A leucine in a loop near the target's C terminus lay within reach of both helices of the starting design, a 66-residue minibinder. The target was a 4Fe-4S binding protein from Bacillota, or possibly one domain of it. All structures and effects described here were computed, and none was checked by experiment.

Target sequence: MAQKAGKYAAAVGCSGGELARRKIPREVLTGDCRQALAEHPEGILECRWGCLGLGSCAAVCKLGAIKVGARGVAEVDRDKCVGCGLCVKACPQGIIRLVPREQNIVVGCSSRDSGPETRKACDAGCIACGICVKNCPMGAIRLEDNHPVIDESLCVSCGMCASKCPRGVIKDVYGILGPQA

Starting binder: LKEIIKDIKILFKILKYLRWIYKKMIKLNKGKFNGKNRRKYKYYRKRVRRVIRKMLRRISKKIRKL

Predicted complex (target, then binder):
């Protein structure tokens, strides 16, 4: 039996995985996320912010709620996550955040690069096009540092932004109204 | 009053969009059903209820200020 869910749940701000260009092949990495960064100060991915896929978040999650999926990016099972925040602290990239549990639309990119730079570094990354901002019926989305930020107090998780995202960056936790996170 | 009418229009726009998604979901499920499809439908129904509740709460607050 899972524990009663708290008010928050983890959301991963990256969707790169196998779609992110690498400086260091995955096969040569033998440690966790922090060890990999220490051993490769030049960077592991072309993207400075993306998930490294080495599972530091999964290692601290006692409930098995966050795991590195087959696509090479951390994935949260919203039904198992209780919102304890251990994974937030464990991620050296700082791309996991706690969101209100009712927030089912999440942003799957944390890149601060320009659109052209991101397009070059990652096939899944946000190109800062602003389509989601323009088309949100609640006015809940703004661009900050070249990626969208959702105001959870305004968002009703309707998924219109996800359907219009040309890069598939905006995700639905359950895969209902957009790509699954 | 003008803001209330706007919120009502937004609610209907969102519901029309969610109904369109529902129709697509039904078409895709004409094949074999599995546990994922049933769970996905359950979450969709919960999502629609939450959207309606949140919008009605927002509209109700504005009506009380008239």
């Amino acid at each position: 039996m899972a524990q009663k869910a708290g008010k928050y749940a983890a959301a991963v701000g990256c969707s790169g995985g196998e779609l992110a260009r690498r400086k260091i092949p995955r096969e040569v990495l033998t440690g966790d996320c922090r060890q990999a960064l220490a051993e490769h100060p030049e960077g592991i991915l072309e993207c400075r912010w993306g998930c490294l896929g080495l599972g530091s978040c999964a290692a601290v999650c006692k409930l098995g709620a966050i795991k590195v999926g087959a696509r090479g990016v951390a994935e949260v099972d919203r039904d198992k996550c209780v919102g304890c925040g251990l994974c937030v602290k464990a991620c050296p990239q700082g791309i996991i955040r706690l969101v209100p549990r009712e927030q089912n639309i999440v942003v799957g990119c944390s890149s601060r690069d320009s659109g052209p730079e991101t397009r070059k570094a990652c096939d899944a990354g946000c190109i800062a096009c602003g389509i989601c901002v323009k088309n949100c019926p609640m006015g809940a989305i703004r661009l900050e540092d070249n990626h969208p930020v959702i105001d959870e107090s305004l968002c009703v998780s309707c998924g219109m932004c996800a359907s219009k995202c040309p890069r598939g960056v905006i995700k639905d936790v359950y895969g209902i109204l957009g790509p699954q996170a | 009053l003008k803001e209330i009418i706007k919120d009502i229009k937004i609610l209907f726009k969102i519901l029309k969009y969610l109904r369109w998604i529902y129709k697509k979901m039904i078409k895709l499920n004409k094949g074999k059903f599995n546990g994922k499809n049933r769970r996905k439908y359950k979450y969709y129904r919960k999502r629609v209820r939450r959207v309606i509740r949140k919008m009605l709460r927002r509209i109700s607050k504005k009506i009380r200020k008239l």

That leucine, L177, belonged to a site built mostly from loops, with nonpolar side chains at P137, M138, V156 and I176 and acidic ones at D79, E102 and D172. Residues numbered above 66 are the target's, and the rest are the binder's. Each step altered the current lead, initially the starting design, and was compared with it.

Step 1 made L18I/R47I. L18, on the first helix, had rested on L177. R47, on the second, had touched L177, hydrogen-bonded to N104 and the S157 backbone, and formed a salt bridge with D172. The variant was a far poorer predicted binder. I18 met C158 and L177, while I47 kept only L177. Stripping the polar partner from D172 and N104 probably contributed.

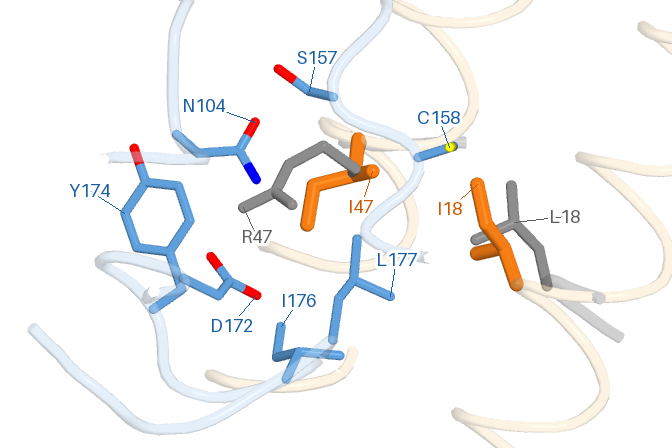
R47I and L18I near target N104, S157, D172 and L177, with old side chains in gray, new ones in orange and target residues in blue. Dashes in these pictures mark polar contacts in a single prediction; some don't hold up in repeat predictions, and the text doesn't count them.

Step 2 tried I8L/K13P/Y17F on the first helix. I8 had no lasting target contact, K13 grazed M160, and Y17 lay against G159 and M160, hydrogen-bonding to the G159 backbone and S163. The predicted effect was negative. The binder shifted, placing P13 on P137 and F17 on C158, and I10, I14 and L18 lost contacts. The missing hydroxyl or a proline-distorted helix could have been responsible.

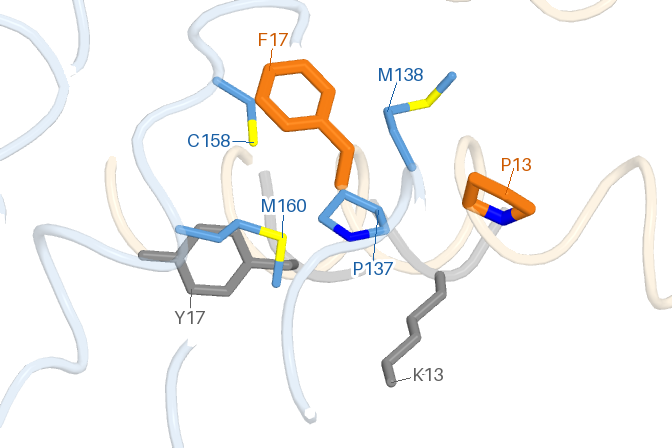
Y17F and K13P near target P137, C158 and M160, with the old binder overlaid on the new pose.

In step 3, R39F/R47Q/K54I changed R39, which had no steady partner, R47, and K54, which touched V156 and hydrogen-bonded to the E152 and C155 backbones. The modelled interaction stayed about as strong, and the lead was kept. Q47 retained N104 and L177, F39 reached Y174, and I54 stayed on V156. Y43 switched its hydrogen bond from D79 to D172, perhaps making up for the lost salt bridge.

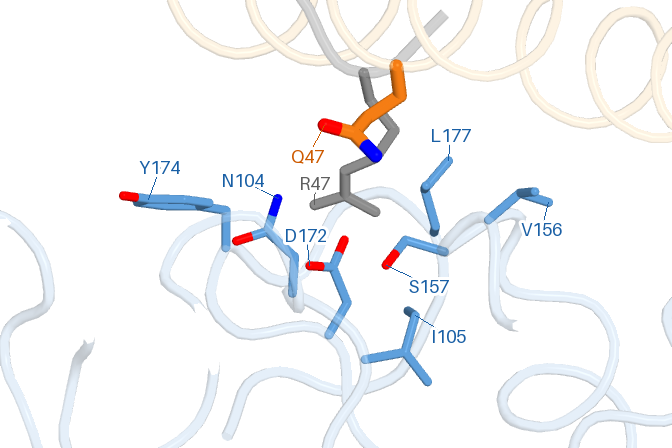
R47Q beside target N104, S157, D172 and L177.

Step 4, L18Y/K40R, replaced the leucine on L177 and a second-helix lysine that had touched I176 and hydrogen-bonded to the G175 backbone. It was expected to reduce affinity sharply. The binder could not be placed reliably, so any explanation was tentative, though tyrosine may have been too bulky beside L177.

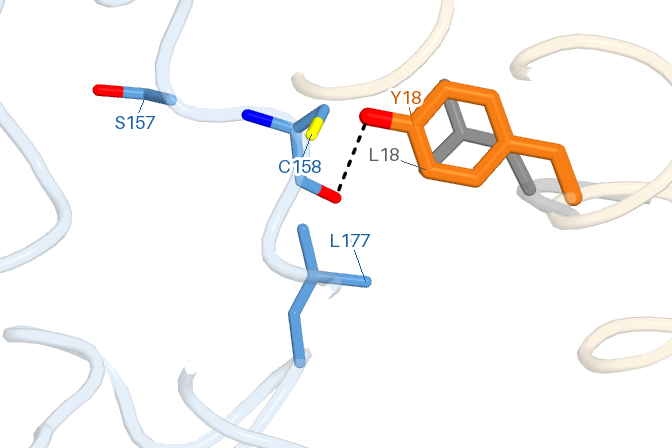
L18Y near target S157, C158 and L177.

Step 5 combined R47N/V51I/R58F along the second helix, where R47 had paired with D172, V51 had sat on V156 and R58 on M138. The modelled interaction became much weaker, and no dependable binding position emerged. Asparagine may have been too short to stand in for arginine, or isoleucine may have crowded V156.

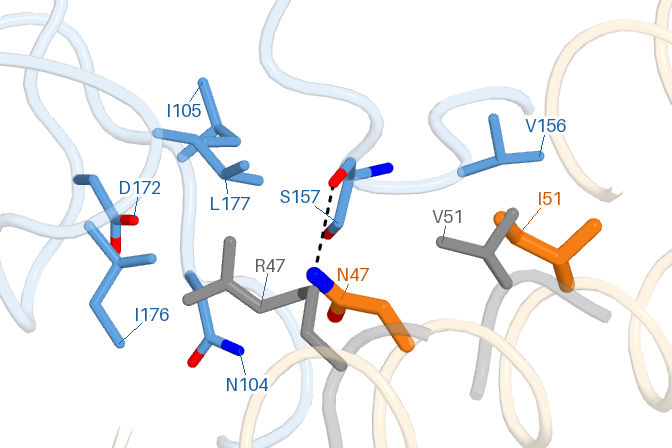
R47N and V51I near target N104, V156, S157 and D172.

Step 6 introduced K13Y/Y44F. K13 had only brushed M160, and Y44, on the second helix, had contacted I176 and L177. The result was a better predicted binder and became the current lead. Y13 lay against P137 and M160, F44 stayed on L177, and R47 gained I176. Tyrosine plausibly covered nonpolar surface that lysine had left open, and phenylalanine suited a leucine neighbor, but their contributions could not be separated.

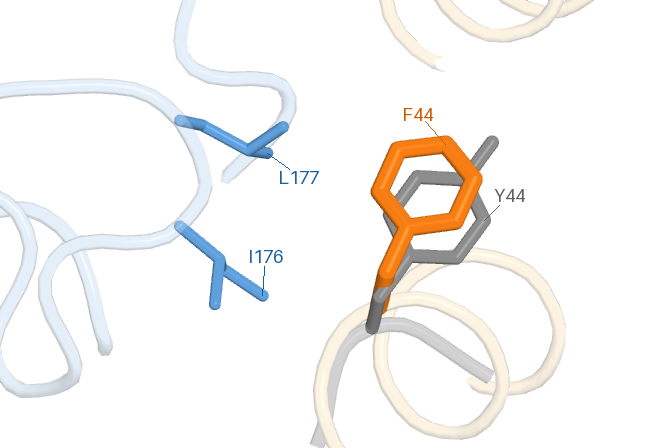
Y44F beside target I176 and L177.

Step 7 applied L18N/R47P/M55N to the new lead, in which L18 met L177, R47 linked N104, S157 and D172, and M55 spanned M138 and V156. The predicted effect was strongly negative, with the binder's placement left uncertain. Asparagines were probably poor partners for these nonpolar groups, and proline may have disrupted the second helix.

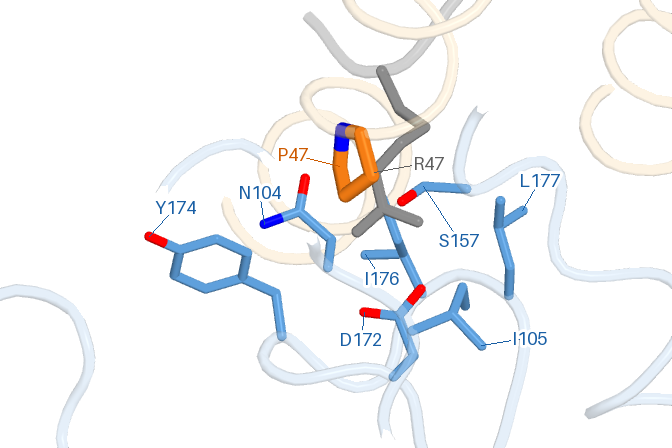
R47P near target N104, S157 and D172, with the variant overlaid on the earlier pose.

In step 8, M25Q/F44H/R58Y altered a first-helix methionine at the edge of I176, the phenylalanine on L177 and the arginine on M138. A far poorer predicted binder resulted. Without a trustworthy model of the complex the cause stayed open, although the polar histidine ring may have matched L177 badly.

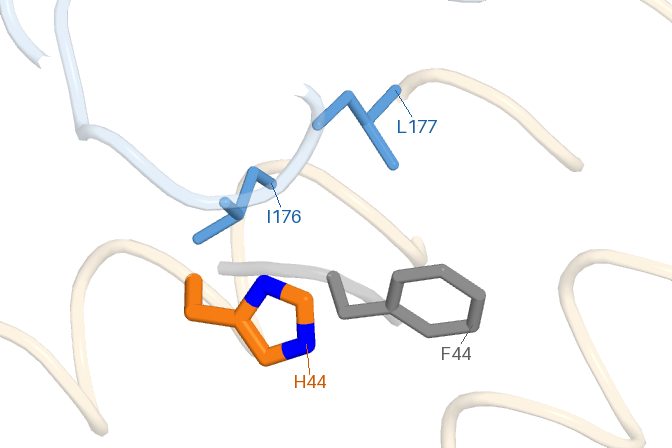
F44H near target I176 and L177, with the variant overlaid on the earlier pose.

Step 9 was Y43H/R47V/R58H. Y43 had hydrogen-bonded to D79 while lying against Y174 and I176, R47 had paired with D172, and R58 had met M138. The modelled interaction weakened greatly. H43 kept Y174 and I176 but not D79, V47 held only L177, and H58 skimmed M138, S153 and L154. Unlike in step 3, neither aspartate had a partner at 43 or 47, a likely reason for the difference.

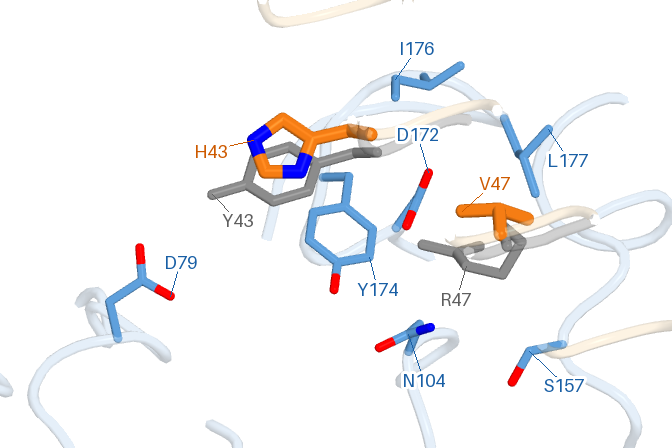
R47V and Y43H near target D79, D172, Y174 and L177.

Step 10 tested Y17H/V51I/M55R, changing the tyrosine that met M160 and S163, the valine on V156 and the methionine across M138 and V156. These substitutions were expected to reduce affinity steeply and gave no reliable arrangement of the two chains. Histidine may have fallen short of S163, or arginine may have brought unwelcome charge to the nonpolar patch. V51I, shared with step 5, was also suspect.

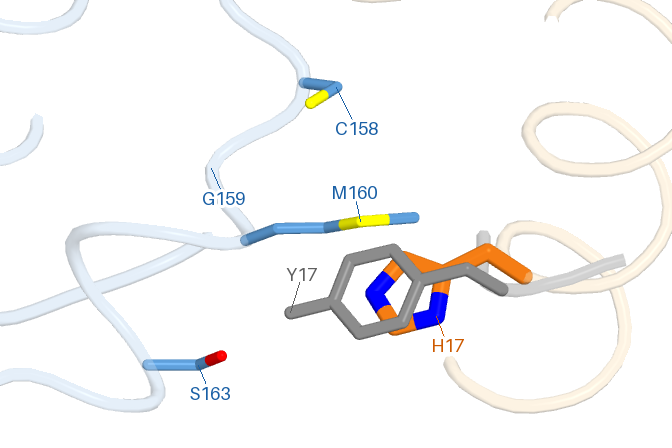
Y17H near target M160 and S163, with the variant overlaid on the earlier pose.

Step 11 made K40R/Y43R on neighboring helical turns. K40 had touched I176, and Y43 had engaged D79, Y174 and I176. The predicted effect was large and negative, and the binder's position was unresolved, so contacts offered no explanation. K40R had now appeared in two such variants, though never alone.

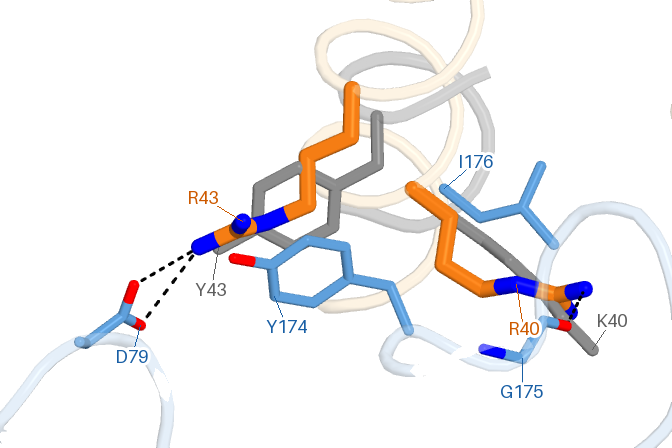
Y43R and K40R near target D79, Y174, G175 and I176.

Step 12, I14M/Y17R/Y43Q, replaced the isoleucine on P137 and M138 and the tyrosines that hydrogen-bonded to S163 and D79. The variant was a much poorer predicted binder, with no well-defined placement. Flexible side chains may have fitted the first helix's patch less snugly than the isoleucine and ring they replaced.

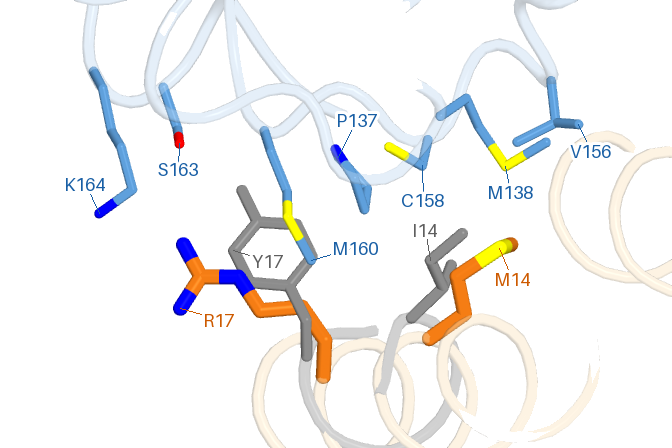
Y17R and I14M near target P137, M138, M160 and S163, with the variant overlaid on the earlier pose.

In step 13, M25K/F44I changed the methionine that grazed I176 and the ring on L177. The modelled interaction grew far weaker. K25 hydrogen-bonded to the I176 backbone, I44 touched I176 instead of L177, and R47 lost I176 and its hydrogen bond to N104. Together with step 8, this suggested that L177 was best covered by a large, mostly nonpolar ring at 44, although M25 changed both times.

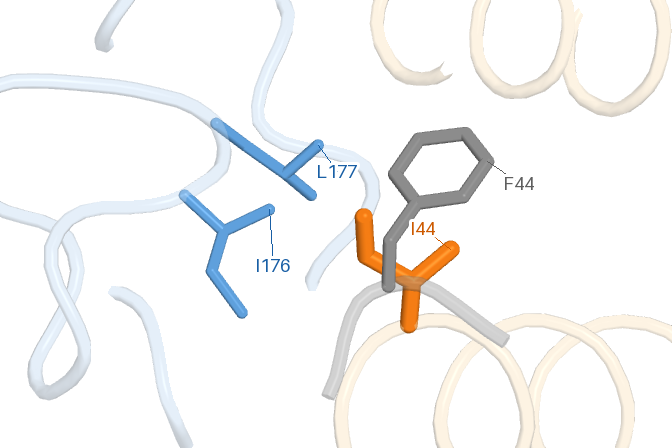
F44I beside target I176 and L177.

Step 14 brought in I21V/Y43R/R50Y. I21, on the first helix, had only a glancing contact with L177. Y43 had met D79, Y174 and I176, and R50 had touched E102 and hydrogen-bonded to N104. The combination was expected to enhance affinity and became the current lead. R43 formed a salt bridge with D79 while keeping Y174 and I176, Y50 spanned E102 and V156, and V21 remained marginal. Charge pairing and extra cover for V156 may have outweighed the lost N104 hydrogen bonds from positions 47 and 50. Y43R was thus tolerated here, which cast more suspicion on K40R in step 11.

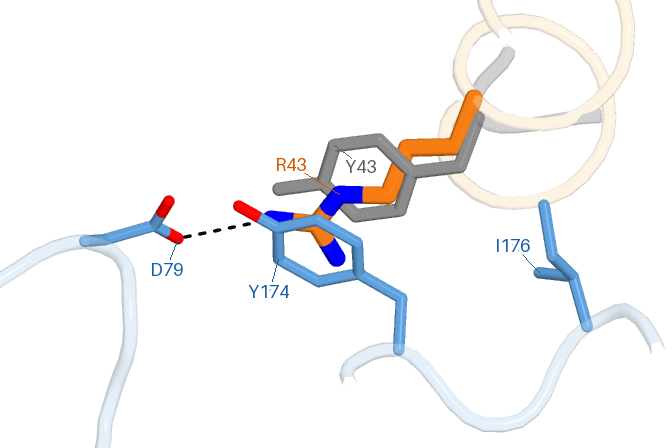
Y43R beside target D79, Y174 and I176.

Step 15, V21I/V51S, reversed the change at the fringe of I176 and L177 and replaced the valine on V156. The predicted effect was severely negative. S51 still touched V156 and hydrogen-bonded to its backbone, but R47 lost S157 and I176. Because earlier leads had carried I21, serine was the likelier cause, its hydrogen bond apparently a poor exchange for valine's nonpolar fit.

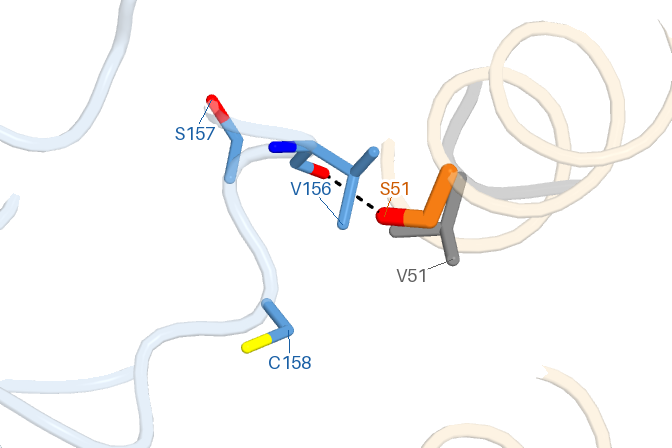
V51S beside target V156, S157 and C158.

The best design came from step 14 and carried K13Y/I21V/Y43R/Y44F/R50Y. It was a far better predicted binder than the starting design, and its interface was modelled with confidence.

Final binder: LKEIIKDIKILFYILKYLRWVYKKMIKLNKGKFNGKNRRKYKRFRKRVRYVIRKMLRRISKKIRKL

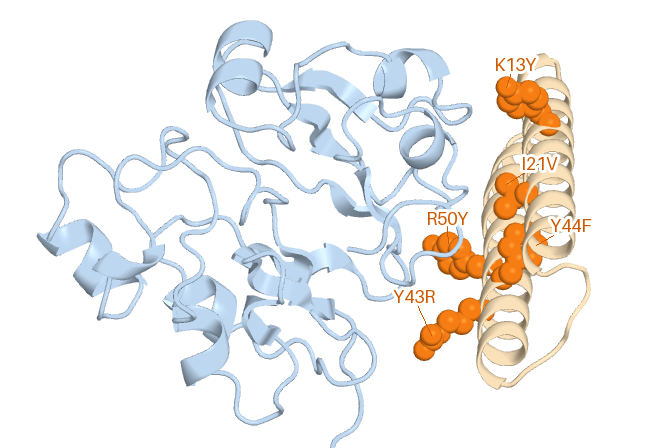
The final complex, with the target in pale blue, the binder in pale orange and side chains that differ from the start as orange spheres.

Overall, the predictions favored nonpolar cover for the target's loops, combined with long polar side chains for its aspartates. On the first helix, that meant I10, Y13 and I14 around P137, Y17 reaching M160 and S163, and L18 on L177. On the second, it meant an aromatic ring at 44 on L177, and Y50, V51, K54, M55 and R58 along V156 and M138. Arginines at 43 and 47 paired with D79 and D172, although glutamine at 47 was tolerated when Y43 took over D172.

The predictions disfavored variants with proline in either helix, a short or nonpolar residue at 47, arginine at 40, or replacements for Y17, L18, V51 and M55. Every substitution was made alongside others, so these preferences remained inferences from combinations.